Substitutions in a minibinder against ribosomal protein uS19

The target was small ribosomal subunit protein uS19 from Rickettsia bellii.

Target sequence: MARSVWKGPFVDGYLIKKVQKLMESGKSEMIKTWSRRSTILPIFVGFTFSVHNGNKFIPVSVNEEMVGRKLGEFSPTRTFHGHGADKKVKRK

Starting binder: DEEIEEIIRIFDSYFGEDPGYGIFIDPDRRTAFILYTEGNEEKALELKRLIEEKGFTVVKLYEFQ

A model of the two together, with the target as the first chain:
Amino acid sequence: MARSVWKGPFVDGYLIKKVQKLMESGKSEMIKTWSRRSTILPIFVGFTFSVHNGNKFIPVSVNEEMVGRKLGEFSPTRTFHGHGADKKVKRK
Amino acid sequence: DEEIEEIIRIFDSYFGEDPGYGIFIDPDRRTAFILYTEGNEEKALELKRLIEEKGFTVVKLYEFQ
């Protein structure tokens, strides 16, 4: 069985393998990961990732609009229902 | 094996290490996905044509930021 290949922005190879295994088995399981820097690939769409934010795992349901972004973007390391006041980037 | 490496060489010749492009190849299904940034659709379509000439099916092209 030949291995799939990704060339492009960073993604951990073990995530690709896990997704492919779930596709083959037809099982619906959450994929636990610490790889916040991995790019969301098209084959990830339809899967739910449990992404570590430094404290706990946050469920991230991948859709097509998320392709090309990083898993960590959807598992914030700070208060996620709180206030965006911590950031002042937009006040220019 | 060598077929995949040829496709990667074609990808690299068009896009190099430009982070605005990506390709996923599944040799068992003979399919591929192409990711490109806004403004690069023409290059992505050209790559699609070349990959399909090699006998692969490009299932979808994804525009990303």
């Amino acid at each position: 069985m030949a291995r799939s290949v990704w060339k492009g922005p960073f993604v951990d190879g073990y995530l690709i393998k896990k997704v492919q295994k779930l596709m083959e088995s037809g099982k619906s399981e959450m994929i636990k990961t610490w790889s916040r820097r991995s790019t969301i690939l098209p084959i990830f769409v339809g899967f739910t990732f449990s992404v570590h934010n430094g404290n706990k795992f946050i469920p991230v349901s991948v859709n097509e609009e998320m392709v090309g972004r990083k898993l960590g973007e959807f598992s914030p390391t700070r208060t996620f229902h709180g206030h965006g006041a911590d950031k002042k980037v937009k006040r220019k | 094996d060598e077929e995949i490496e040829e496709i990667i060489r074609i990808f690299d010749s068009y896009f190099g290490e430009d982070p605005g492009y990506g390709i996923f190849i599944d040799p068992d299904r003979r399919t591929a996905f192409i990711l490109y940034t806004e403004g690069n659709e023409e290059k992505a379509l050209e790559l699609k044509r070349l990959i399909e000439e090699k006998g692969f099916t490009v299932v979808k092209l994804y525009e990303f930021q």

Structures and outcomes alike were computed, so every verdict rests on prediction rather than an assay.

The first candidate, I23N, was expected to be a much weaker binder than the starting design, the initial baseline. I23, in the binder's first strand, had made a main-chain hydrogen bond with target K7. Asparagine could in principle do the same, so the hydrophobic side chain may have mattered, but the complex was too uncertain to show how.

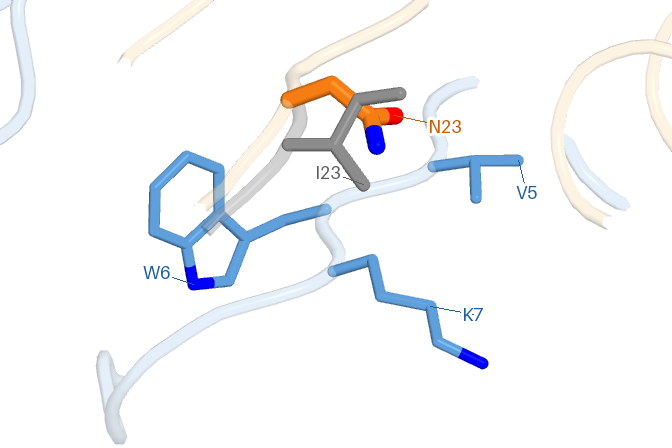
I23N near target V5, W6 and K7, with the old side chain gray, the new one orange and target residues blue. In every panel, a dashed line is a polar contact in that particular model; only those that persist from model to model count as bonds in the text.

G22E+I25W+F64I gave a large predicted loss. In the binder's first strand, G22 had grazed target W6, K7 and G8, and I25 had paired with the backbone of target V5. Binder F64, in the third strand, had rested on target G68. No reliable binding mode emerged, and the three effects could not be separated.

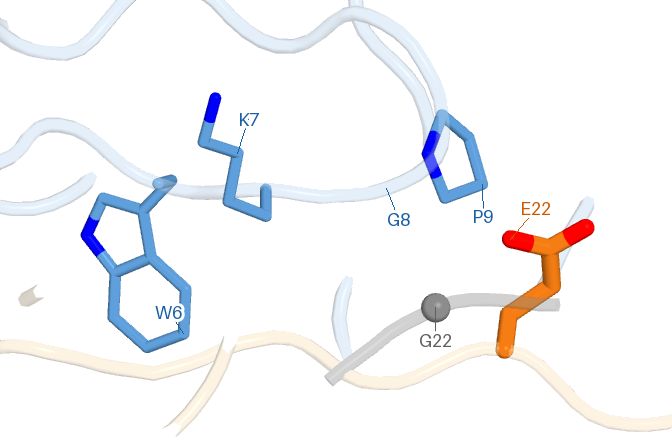
G22E beside target W6, K7, G8 and P9.

D1Q+F24Y was predicted to be advantageous and became the baseline. Binder F24 had lain against target S4, V5, W6, I16 and I43. Tyrosine kept the packing on S4, W6 and I43 and added hydrogen bonds to target S4 and Q20, as suits a hydroxyl-bearing ring at a greasy site with a polar rim. The binder's new Q1 only brushed target M1, making tyrosine the likelier contributor, though it was not tested alone.

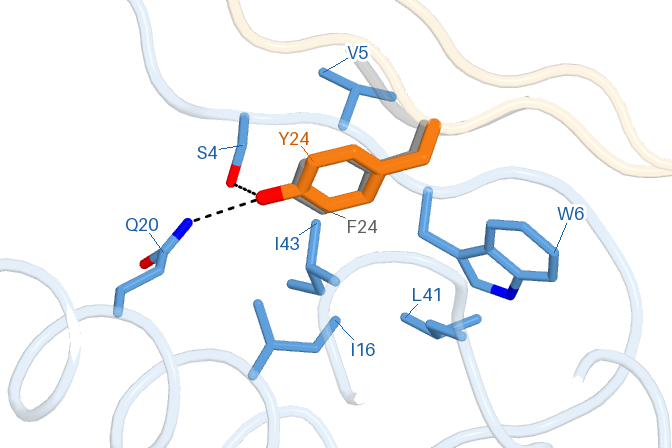
F24Y among target S4, W6, Q20 and I43.

G22Y was predicted to destabilize the complex severely. The binder's glycine had sat close to target W6, K7 and G8, and with tyrosine there the binder could not be placed with confidence. There was probably no room for a ring so near the target chain.

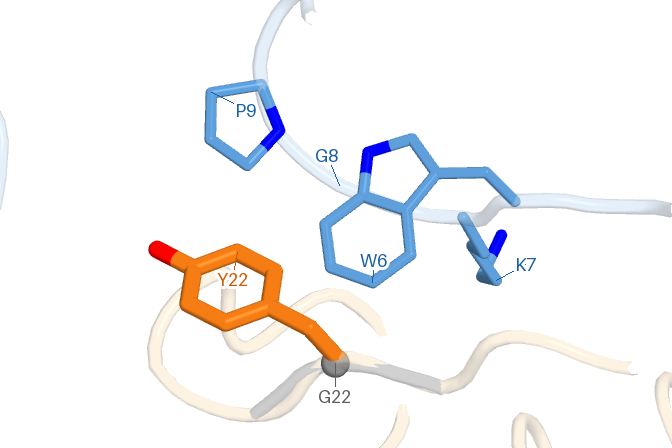
G22Y near target W6, K7, G8 and P9, with the old binder laid onto the new pose.

For I4W+I25S+K60Y, the prediction was a large loss. Binder I4, in the first helix, and I25 had both engaged target V5, while binder K60, in the third strand, had formed a salt bridge with target E64. Added bulk, a more polar strand and a missing charge were all possible causes, and the uncertain structure could not distinguish them.

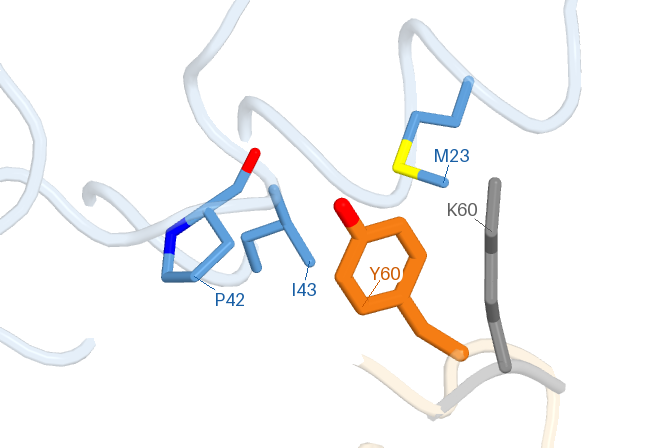
K60Y near target M23, P42 and I43, with the old binder laid onto the new pose.

F11M+F33W+L35M was predicted to be very damaging. The binder's helical F11 had leaned on target K7. In its second strand, F33 had covered target P42, and L35 had met target W6, P42 and V67. All three stayed hydrophobic, which suggested that shape mattered too, although no dependable pose remained to inspect.

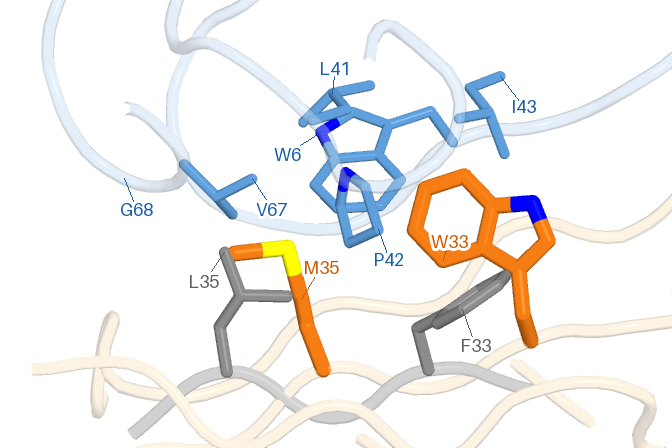
L35M and F33W facing target W6, P42, I43 and V67.

P27V was expected to make a stronger binder and was carried forward. Proline, in the loop after the binder's first strand, had packed against target A2 and R3. Valine kept the R3 contact and added a main-chain hydrogen bond to it, plausibly because valine has the amide hydrogen that proline lacks and favors an extended chain. Nearby, binder D28 gained a salt bridge with target R3, and binder I25 settled against target V5.

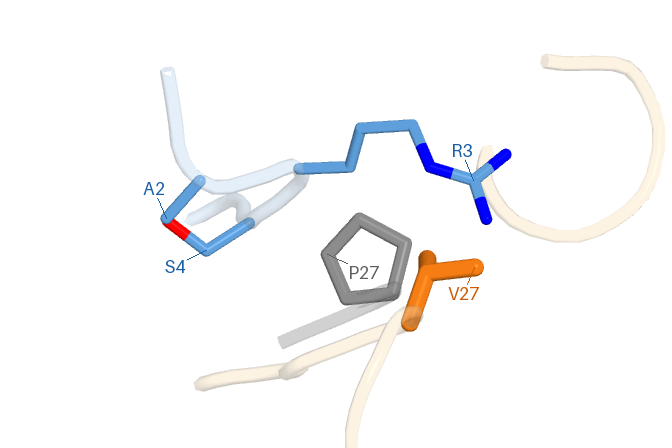
P27V alongside target A2, R3 and S4.

V27I+L35Y+F64V brought a steep predicted loss against this new baseline. Binder V27 had held target R3, binder L35 had met target W6, P42 and V67, and binder F64 had lain on target P9 and G68. Tyrosine may have crowded the leucine's site, but with three changes and no trustworthy structure, that remained a guess.

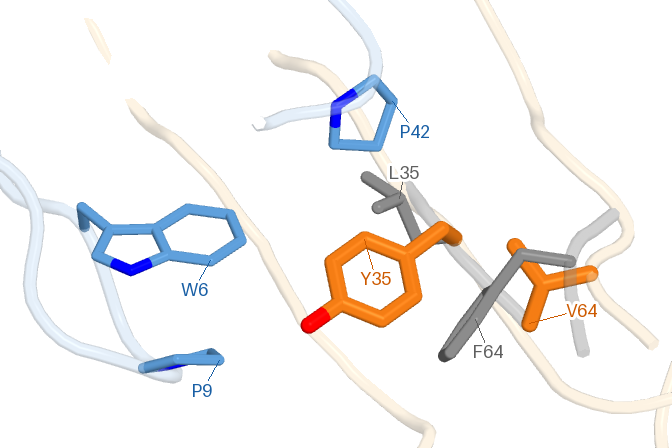
L35Y and F64V near target W6, P9 and P42, with the old binder laid onto the new pose.

G20K was predicted to be tolerated, with no real change, and was not kept. Neither glycine nor lysine at this binder loop position made a lasting contact with the target, so the added charge apparently had nothing to act on.

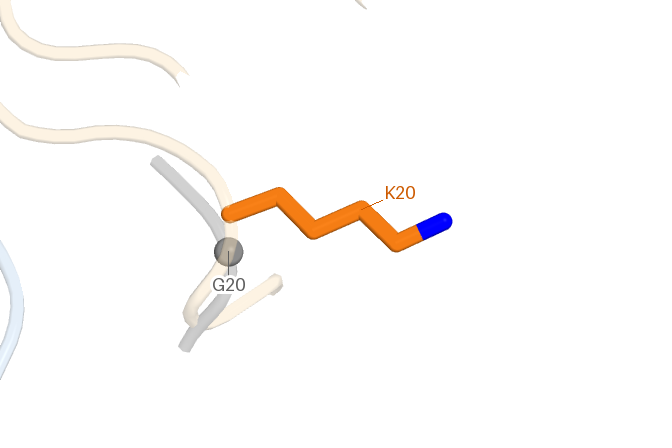
G20K, with no target residue close enough to be drawn.

Q1M+I23F+Y62M was expected to bind far more weakly. Binder Y62, in the third strand, had packed against target P42, E64 and V67 and hydrogen-bonded to E64, a double role that methionine is poorly suited to fill. Binder I23 had paired with target K7, whereas binder Q1 had only skimmed target R3. The new arrangement was too uncertain to assign blame.

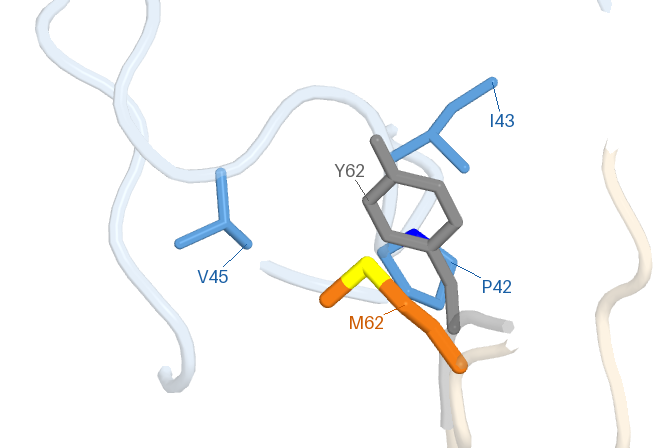
Y62M near target P42, I43 and V45, with the old binder laid onto the new pose.

F11W+D12E+L35F was predicted to be strongly destabilizing. Like their predecessors, binder W11 packed against target K7, binder E12 formed a salt bridge with it, and binder F35 met target W6, P42 and V67. Binder I8 lost its contact with K7, but the contacts did little to explain so large an effect.

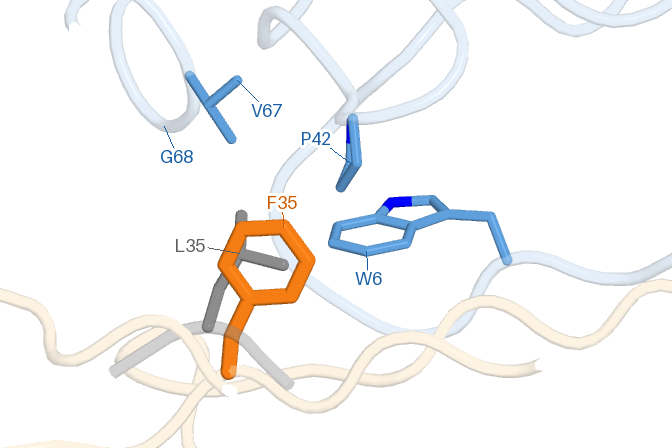
L35F against target W6, P42, V67 and G68.

With D28G+K60A came a large predicted loss. In the binder's loop, D28 had made a salt bridge with target R3 and a hydrogen bond to its backbone, whereas glycine scarcely reached it. Alanine at binder position 60 gave up the salt bridge to target E64, and binder L35 slipped off target V67. Two charge pairs disappeared together, so neither could be called essential.

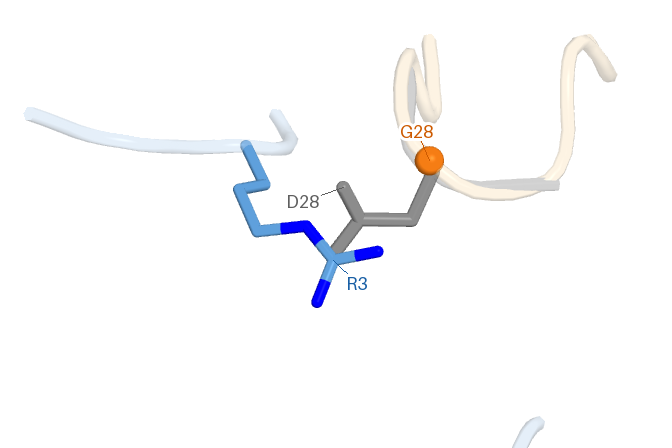
D28G beside target R3, with the old binder laid onto the new pose.

I25L+D28Y was predicted to be highly damaging. Binder L25 retained the main-chain bond to target V5 but no longer packed against it. Binder Y28 lay on target A2, abandoning aspartate's polar contacts with target R3. New packing between binder I23 and target K7 apparently did not compensate.

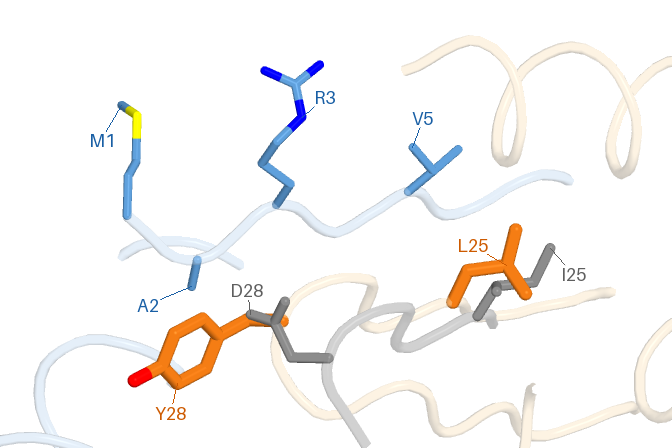
I25L and D28Y near target M1, A2, R3 and V5.

I23E+Y24H was expected to be a far weaker binder. Binder I23 had paired with target K7, and binder Y24 had hydrogen-bonded to target S4 and Q20 while covering target V5, W6 and I43. No convincing complex was obtained. A charge next to a smaller, more polar ring may have left this strand ill matched to its largely hydrophobic surroundings.

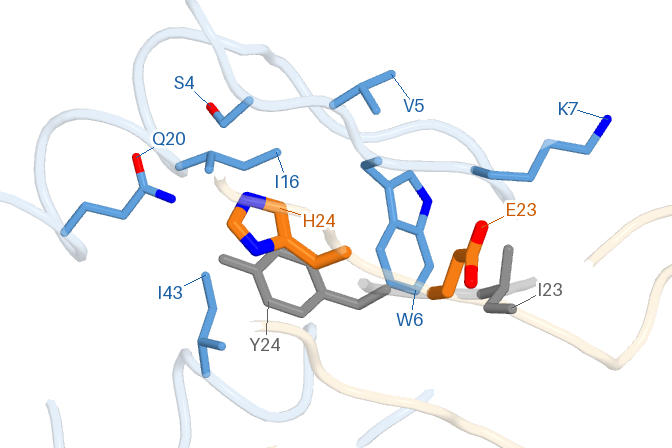
Y24H and I23E near target S4, W6, K7, Q20 and I43.

Y21S+F33Y+F64I produced a large predicted gain and became the baseline. In the binder, loop residue S21 grazed target K7, G8 and P9 just as tyrosine had, and Y33 covered target P42 just as phenylalanine had. Binder I64 exchanged packing on target P9 and G68 for glancing contact with target V67 and G68. These contacts did not account for the gain, and no single substitution could take the credit.

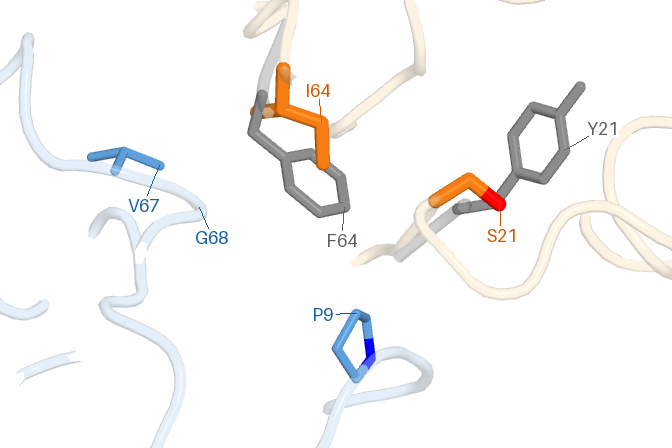
F64I and Y21S near target P9, V67 and G68.

I8Y was predicted to destabilize the complex and was dropped. Isoleucine, in the binder's first helix, had rested on target K7. Tyrosine reached target V5 as well, and binder Y24 picked up target L41. The extra contacts left the loss unexplained, though the larger ring may have fitted awkwardly between helix and target.

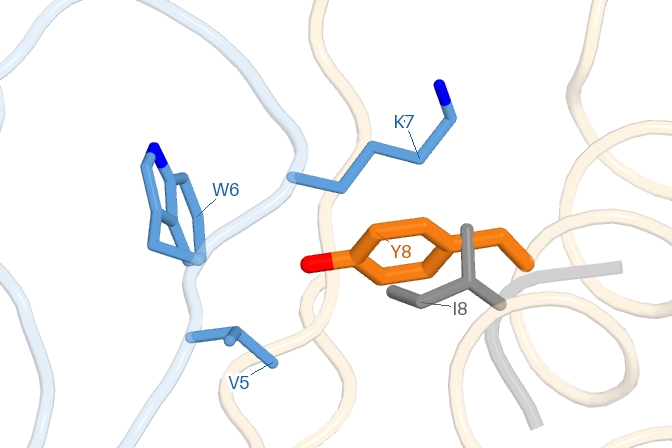
I8Y beside target V5, W6 and K7.

I23V+Y24R+L35M registered a heavy predicted loss. Binder V23 and M35 preserved the earlier contacts. Binder R24 still bonded to target S4 and lay on target W6 and I43, but lost the bond to target Q20 and the packing on target S4 and V5. Elsewhere, binder D28 lost its salt bridge to target R3, and binder Y62 its hydrogen bond to target E64, although binder D26 and I64 gained packing on target S4 and V67, respectively. A flexible cation was plausibly a poor replacement for the ring, but it was not tested alone.

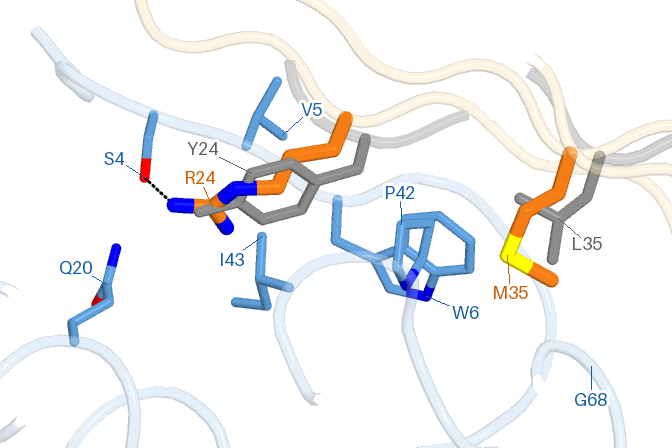
Y24R and L35M among target S4, W6, Q20, P42 and I43.

I25L alone was predicted to be neutral, and the baseline stood. The binder's leucine kept both the main-chain bond and the packing with target V5, though binder I8 came away from target K7. This pointed to D28Y, or the combination, as the trouble in I25L+D28Y, with the caveat that the baseline had since changed.

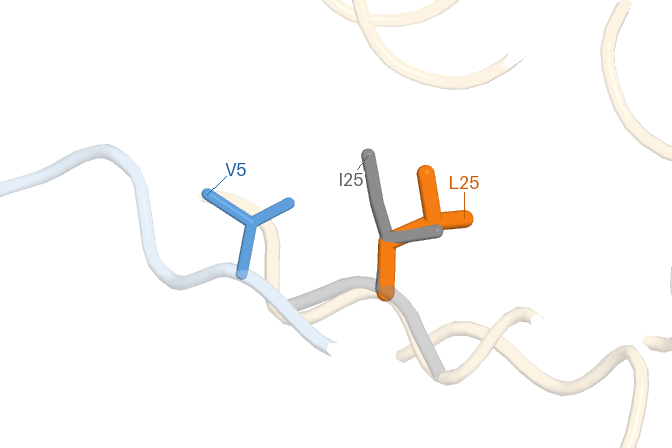
I25L against target V5.

Q1M+D28L was expected to bind about as well as the baseline and was not adopted. Binder L28 surrendered aspartate's salt bridge, hydrogen bond and packing with target R3, keeping only a light touch. Binder residue 1 went from skimming R3 to packing on the target's own M1, and binder I8 gained target V5. Either the charge pair was dispensable here or the new packing offset its loss.

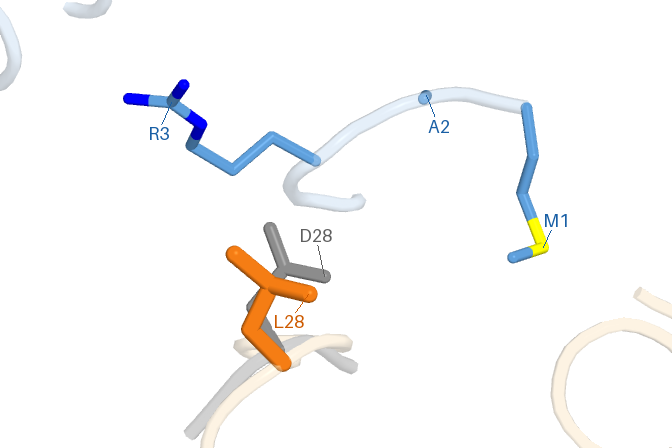
D28L near target M1, A2 and R3.

The best design overall carried D1Q+Y21S+F24Y+P27V+F33Y+F64I. Its interface was confidently modelled, and it was expected to be a much stronger binder than the start.

Final binder: QEEIEEIIRIFDSYFGEDPGSGIYIDVDRRTAYILYTEGNEEKALELKRLIEEKGFTVVKLYEIQ

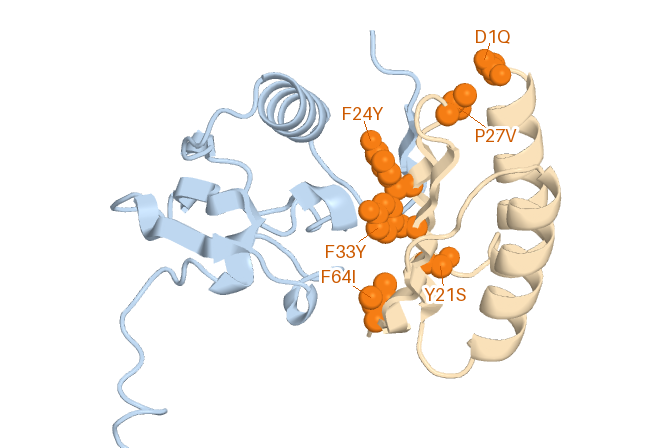
The whole final complex, with the target pale blue, the binder pale orange and side chains that differ from the start as orange spheres.

Taken together, the predictions favored a binder that paired its backbone with the target's N-terminal segment, through binder positions 23, 25 and 27 against target K7, V5 and R3. The preferred residues were isoleucine at 23, isoleucine or leucine at 25, and valine over proline at 27. Tyrosine suited binder position 24, combining packing on target W6 and I43 with hydrogen bonds to target S4 and Q20.

Around that strand, the favored design set binder I4 against target V5, and binder I8, F11 and the acidic D12 around target K7. Binder Y33, L35 and Y62 covered the hydrophobic patch around target P42 and V67, while binder K60 and Y62 supplied polar partners for target E64. Binder S21, Y33 and I64 were favored as a set.

The predictions argued most directly against tyrosine at binder positions 8 and 22 and asparagine at 23, so position 22 is best left as glycine. Every candidate that replaced binder Y24, L35, K60 or Y62 also fared much worse, though always with other substitutions present. There was more latitude at binder position 20, and at 1 and 28 when changed together to methionine and leucine.